# Minibinder mutations against Protein S100-A13-like from Podarcis

Target sequence: MASKDVSEMKMAIDKIVSILLVHTAAEGKKETLTASQFKALVNKQLPNFMKDTGDLDEKMRSLGTDSDGELEFTSYWKLMTEISKKLKEGEVGNIK

Starting binder: SLKKLIKKIRFYIRKILFLAPEVLEELENEDDEKELKKLLKDFVKLLLELKKIMKKIVKETGEGKEQYEQFSKAVDEFKKLVDRN

All structures and binding effects here are computed, and none of these binders has been made or tested.

## Variant 1

Q: Binder L24, in helix 1, packs against target K10, W77 and M80, while V82, in helix 3, grazes target M9. How do L24->M and V82->T compare with the baseline, the best design so far?

A: Predicted binding is about the same, so the starting design remains the baseline. M24 keeps leucine's contacts and adds target I13, and T82 stays peripheral. Methionine is probably an adequate hydrophobic substitute.

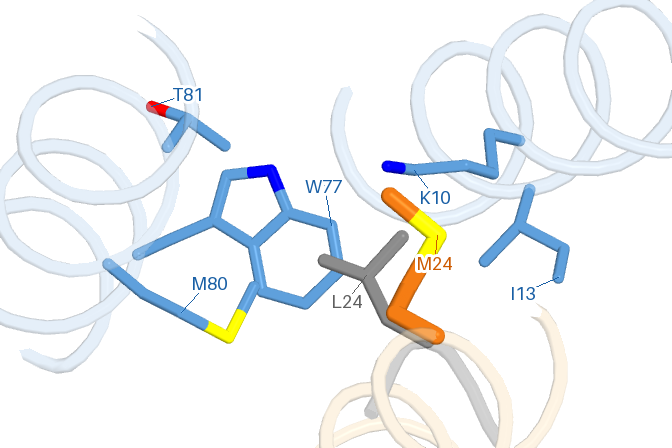
L24->M near target K10, I13, W77 and M80, with the old side chain gray, the new one orange and target residues blue. Dashes in these pictures mark polar contacts in a single prediction; the discussion ignores those that don't recur across predictions.

## Variant 2

Q: Binder E22 forms a salt bridge with target K44, and E28 pairs with target K10 and hydrogen-bonds to S84. What follows from E22->S and E28->W?

A: The pair is predicted to destabilize the complex greatly and is dropped. No reliable pose emerges. Lost charge pairs or tryptophan's bulk could be responsible, but the mutations cannot be judged separately.

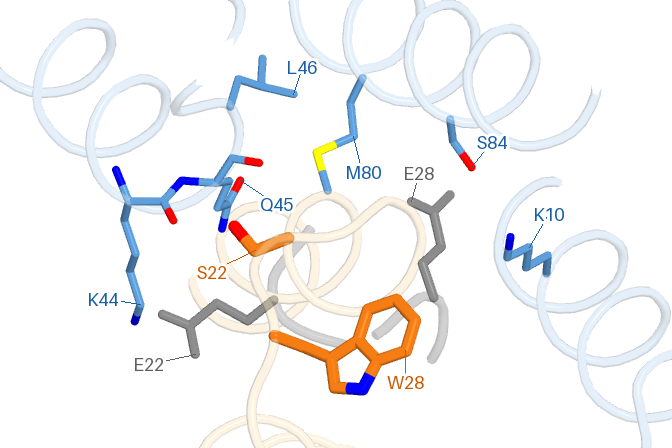
E22->S and E28->W overlaid on the baseline pose, near target K10, K44 and S84.

## Variant 3

Q: Binder I13, in helix 1, rests on target L20 and T24. What does I13->V do?

A: It scores level with the baseline and is not kept. The shorter valine only brushes these residues, suggesting that close packing here is dispensable.

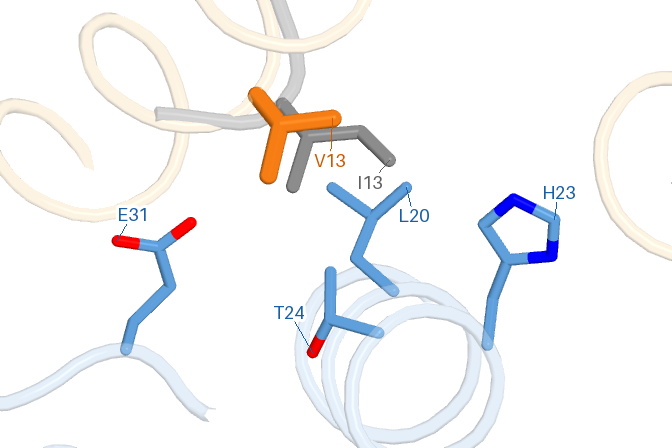
I13->V beside target L20, H23, T24 and E31.

## Variant 4

Q: Binder A20, in helix 1, sits against target W77. How does A20->N fare?

A: Predicted binding is much weaker, and alanine stays. The model finds no convincing placement. A larger, polar amide probably fits poorly against the tryptophan ring.

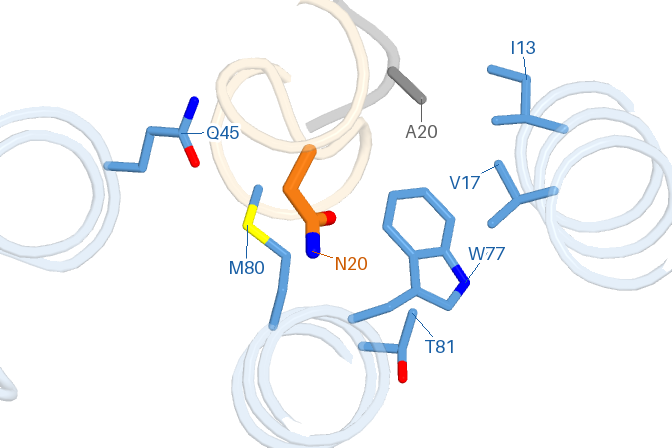
A20->N overlaid on the baseline pose, near target I13, V17 and W77.

## Variant 5

Q: Binder I16 touches target L20. What is the effect of I16->V?

A: Predicted binding hardly moves, so the baseline stands. Valine still reaches target L20, which may be all this position requires.

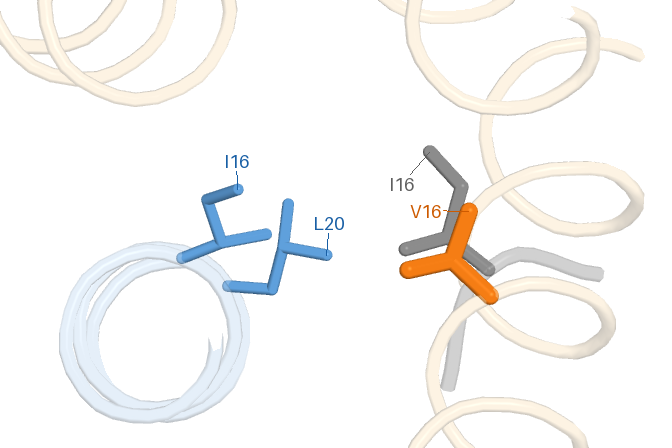
I16->V beside target I16 and L20.

## Variant 6

Q: Binder L24 lies against target K10, W77 and M80. What happens with L24->Q?

A: The variant scores far below the baseline and is discarded. Its pose is uncertain. Glutamine is close in size to the tolerated methionine, so polarity against target W77 and M80 is the likely problem.

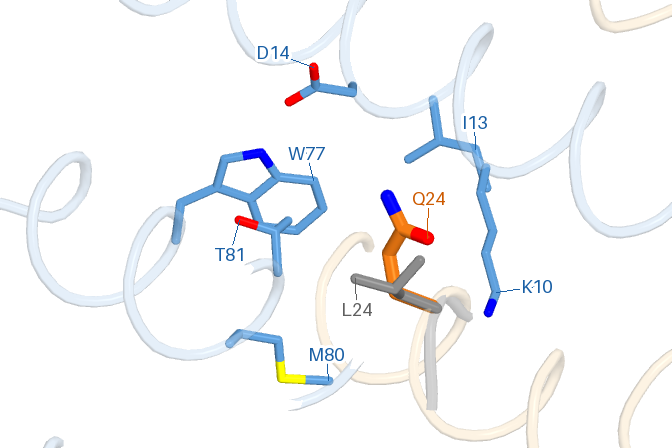
L24->Q overlaid on the baseline pose, near target K10, W77 and M80.

## Variant 7

Q: Binder F43, in helix 2, packs against target I13. What does F43->Y change?

A: Predicted binding is essentially unchanged, and phenylalanine stays. Tyrosine makes only slight contact with target I13, but binder L24 now reaches that residue and may compensate.

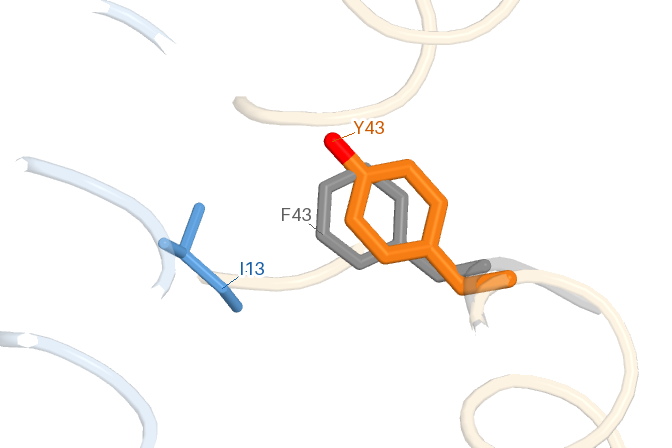
F43->Y beside target I13.

## Variant 8

Q: Binder R10, in helix 1, lies against the like-charged target K29 and forms a salt bridge with E31, both in a loop. How does R10->Q compare?

A: It is predicted to diminish binding and is rejected. Glutamine loses the bridge and scarcely reaches target K29. Variants 1 and 5 lose that bridge harmlessly, so arginine's packing or overall charge may matter more.

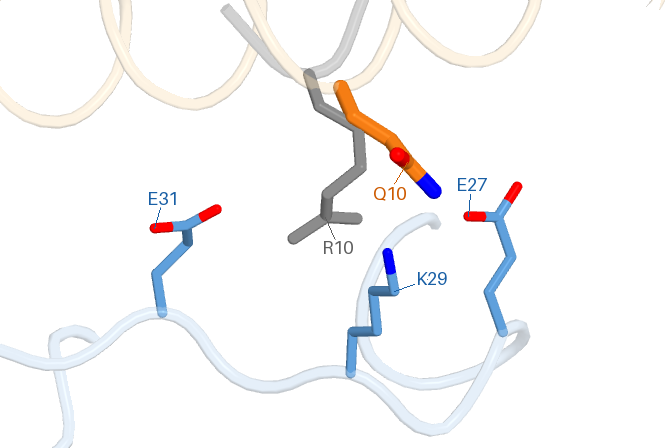
R10->Q near target E27, K29 and E31.

## Variant 9

Q: Binder I13 contacts target L20 and T24, while L17 nestles among target V17, L20, L21, E31 and F73. What do I13->F and L17->D do together?

A: Predicted binding is far weaker, and neither is kept. No dependable pose is found. Aspartate in a hydrophobic pocket beside an acidic residue is a plausible cause, though phenylalanine's bulk could contribute.

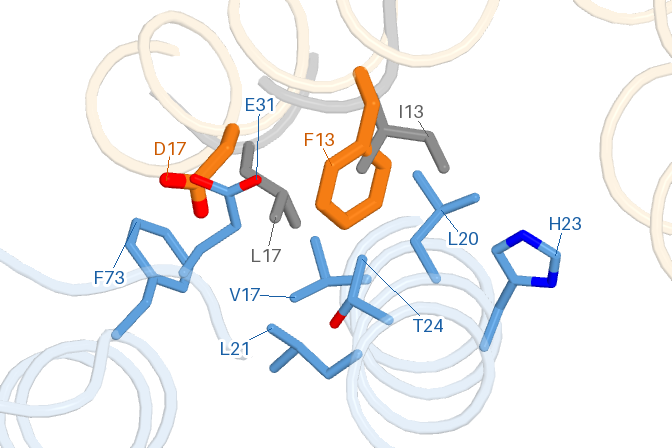
I13->F and L17->D overlaid on the baseline pose, near target V17, L20, L21, T24 and F73.

## Variant 10

Q: Binder L24 covers target K10, W77 and M80. What comes of L24->R?

A: This mutation is predicted to destabilize the complex, so leucine remains. The binder cannot be placed with confidence. A positive charge probably suits neither the hydrophobic surface nor nearby target K10.

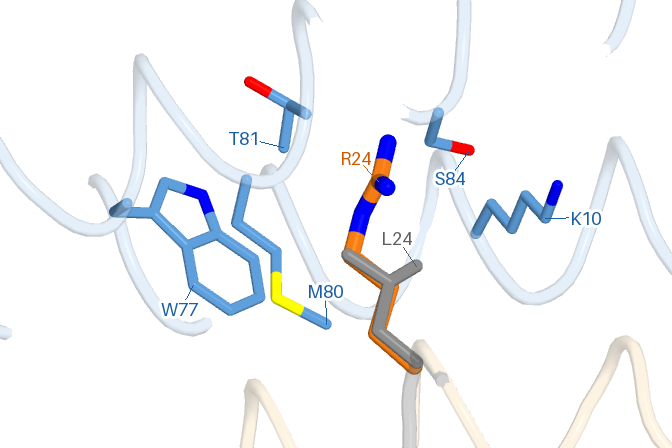
L24->R overlaid on the baseline pose, near target K10, W77 and M80.

## Variant 11

Q: Binder L27, in helix 1, leans on target M9. How does L27->E fare?

A: It scores well below the baseline, a large loss, and is set aside. The pose is unresolved, but a carboxylate is likely a poor partner for the nonpolar methionine.

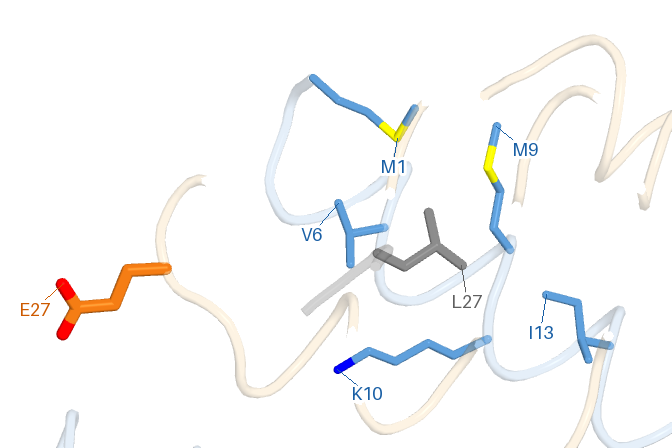
L27->E overlaid on the baseline pose, near target V6, M9 and K10.

## Variant 12

Q: Binder I9, in helix 1, grazes target H23, and L24 meets target K10, W77 and M80. What results from I9->R and L24->Y?

A: The pair is predicted to boost binding and becomes the new baseline. R9 forms a salt bridge with target E27, while Y24 keeps leucine's contacts and adds target T81. The charge pair, the broader ring or both may explain the gain.

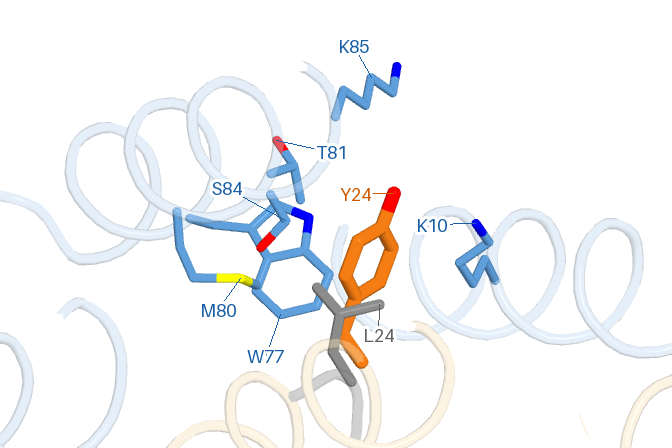
L24->Y among target K10, W77, M80 and T81.

## Variant 13

Q: Binder F78, in helix 3, spans target M9, A12, I13 and I16. What does F78->M do?

A: Predicted binding matches the baseline, which is retained. Methionine loses target I16 but holds the other three, so an aromatic ring seems optional.

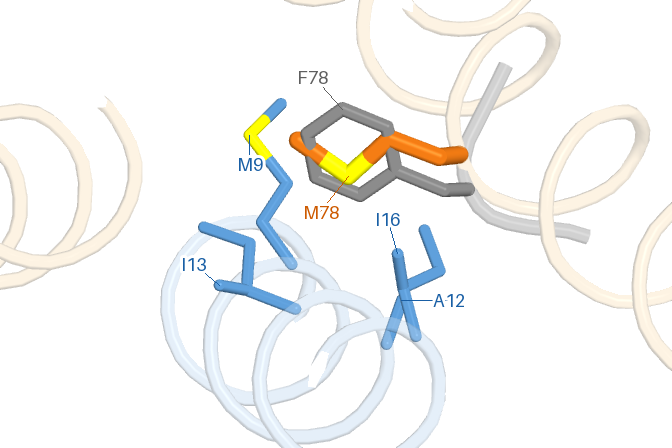
F78->M against target M9, A12, I13 and I16.

## Variant 14

Q: Binder E25, in helix 1, makes only glancing contact with target Q45. What is the effect of E25->L?

A: It is predicted to stabilize the complex and joins the baseline. Leucine packs against target Q45, L46, M80 and S84, apparently covering partly hydrophobic surface that glutamate left unused.

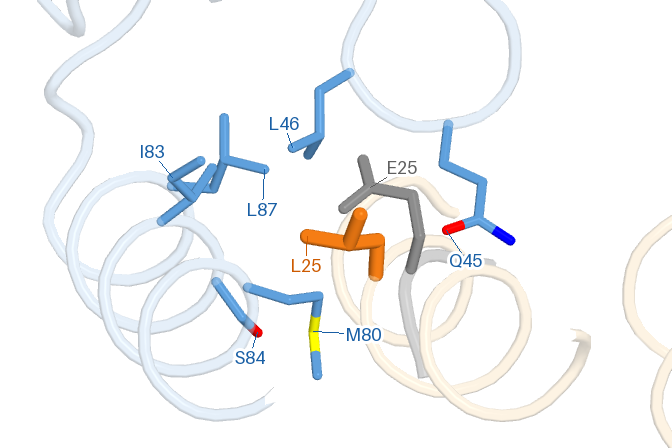
E25->L among target Q45, L46, M80 and S84.

## Variant 15

Q: Binder A20 abuts target W77. What happens with A20->I?

A: Predicted binding is much weaker, and the mutation is dropped. Isoleucine touches target V17 as well as W77, but binder P21, V23 and L27 lose contacts with target W77, I13 and K10, respectively. Together with the asparagine result, this suggests that larger side chains keep helix 1 from seating properly.

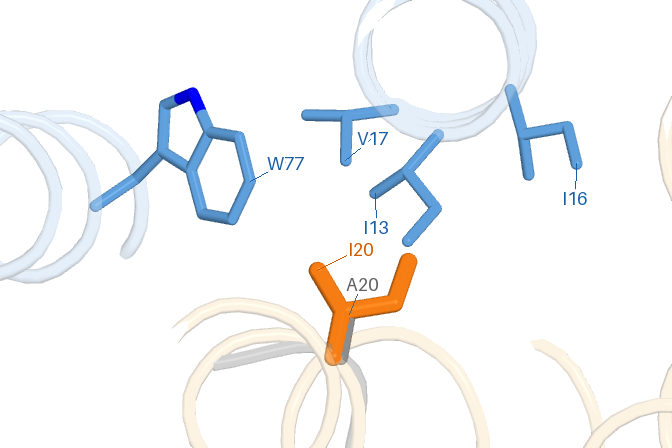
A20->I near target I13, V17 and W77.

## Variant 16

Q: Binder F18, in helix 1, contacts target L33, L41 and F73 and makes a backbone hydrogen bond to Q45. How does F18->I compare?

A: It scores above the baseline and is carried forward. Isoleucine keeps only the contact with target L41 and the backbone bond. However, binder R14 gains hydrogen bonds to target Q37 and the T32 backbone, and binder E22 gains one to target Q45. The smaller side chain may let these neighbors settle closer.

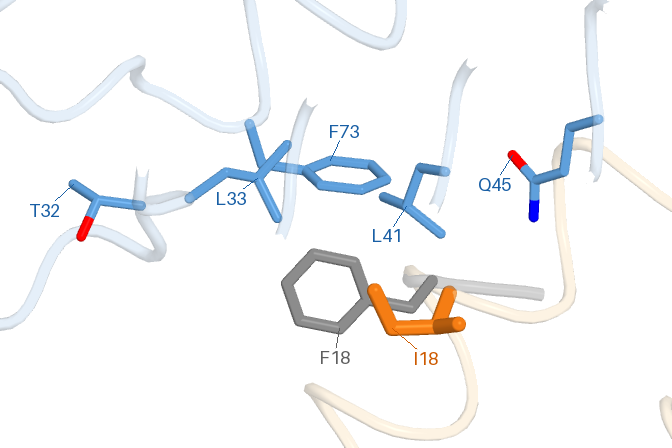
F18->I near target L33, L41, Q45 and F73.

## Variant 17

Q: Binder E28, in helix 1, packs against target K10 and forms a salt bridge with it. What does E28->G do?

A: Predicted binding holds steady, and the baseline is unchanged. Glycine all but loses contact with the lysine, so this bridge appears to add little.

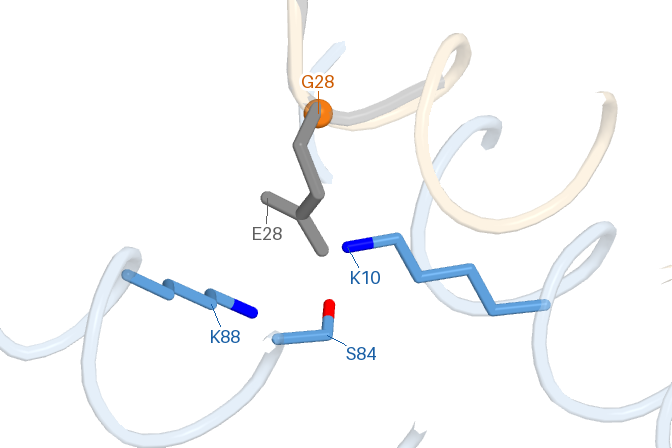
E28->G near target K10, S84 and K88.

## Variant 18

Q: Binder I13 touches target L20 and T24, and Y24 touches target K10, I13, W77, M80, T81 and S84. What follows from I13->L and Y24->F?

A: The variant scores on a par with the baseline and is not adopted. L13 adds target E31, while F24 loses target I13 and S84. Tyrosine's hydroxyl seems unnecessary, although the two mutations could offset each other.

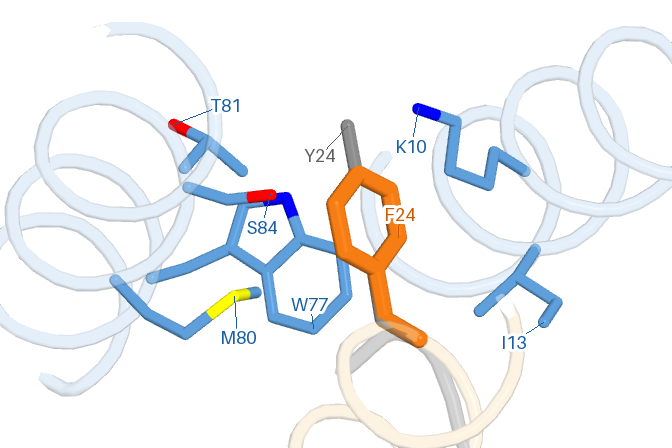
Y24->F near target K10, W77, M80 and T81.

## Variant 19

Q: Binder P21, in helix 1, fits among target Q45, F73, Y76, W77 and M80. How does P21->M fare?

A: It is predicted to diminish binding, so proline stays. Methionine loses target F73, binder I18 loses target L41 and Q45, and binder Y24 loses target M80. Proline's compact ring probably fits the pocket and shapes the helix in a way methionine cannot.

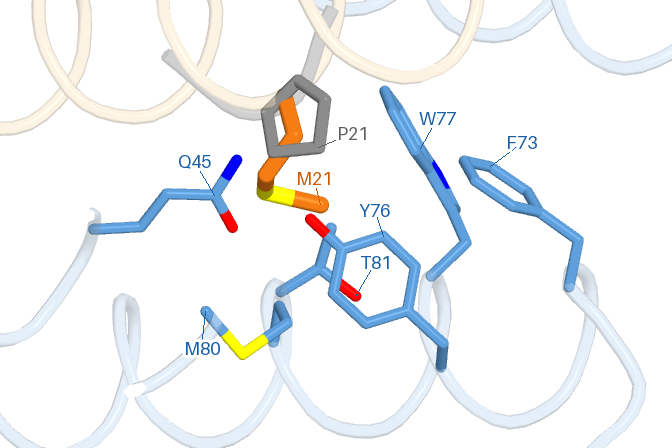
P21->M among target Q45, F73, Y76, W77 and M80.

## What the predictions favor

The best design is variant 16, which carries I9->R, F18->I, L24->Y and E25->L. Its predicted binding is much stronger than the starting design's, and its modelled interface is confident.

Final binder: SLKKLIKKRRFYIRKILILAPEVYLELENEDDEKELKKLLKDFVKLLLELKKIMKKIVKETGEGKEQYEQFSKAVDEFKKLVDRN

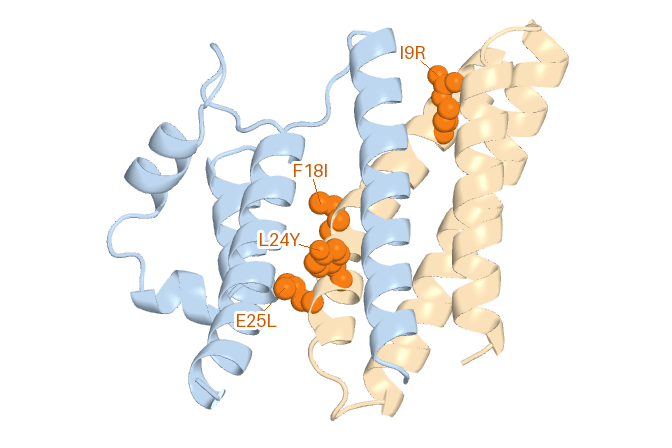
The final complex, with the target pale blue, the binder pale orange and side chains that differ from the start as orange spheres.

The predictions favor a hydrophobic face on binder helix 1. Around target W77 and M80, that means a small alanine at binder position 20, proline at 21, a hydrophobic or aromatic residue at 24 and leucine at 25. Leucine also suits position 27, against target M9, and probably 17, which is changed only in a pair. Isoleucine is preferred to phenylalanine at 18.

On the polar side, arginine is favored over glutamine at binder position 10. The best design also pairs binder R9 with target E27 and binder R14 with target E31, though neither bridge is tested alone. Binder positions 13, 16, 43 and 78 accept conservative swaps, and 28 can give up its salt bridge.

The changes to avoid are extra bulk at binder position 20, methionine in place of P21, glutamine or arginine at 24, and acidic side chains at 27 and probably 17.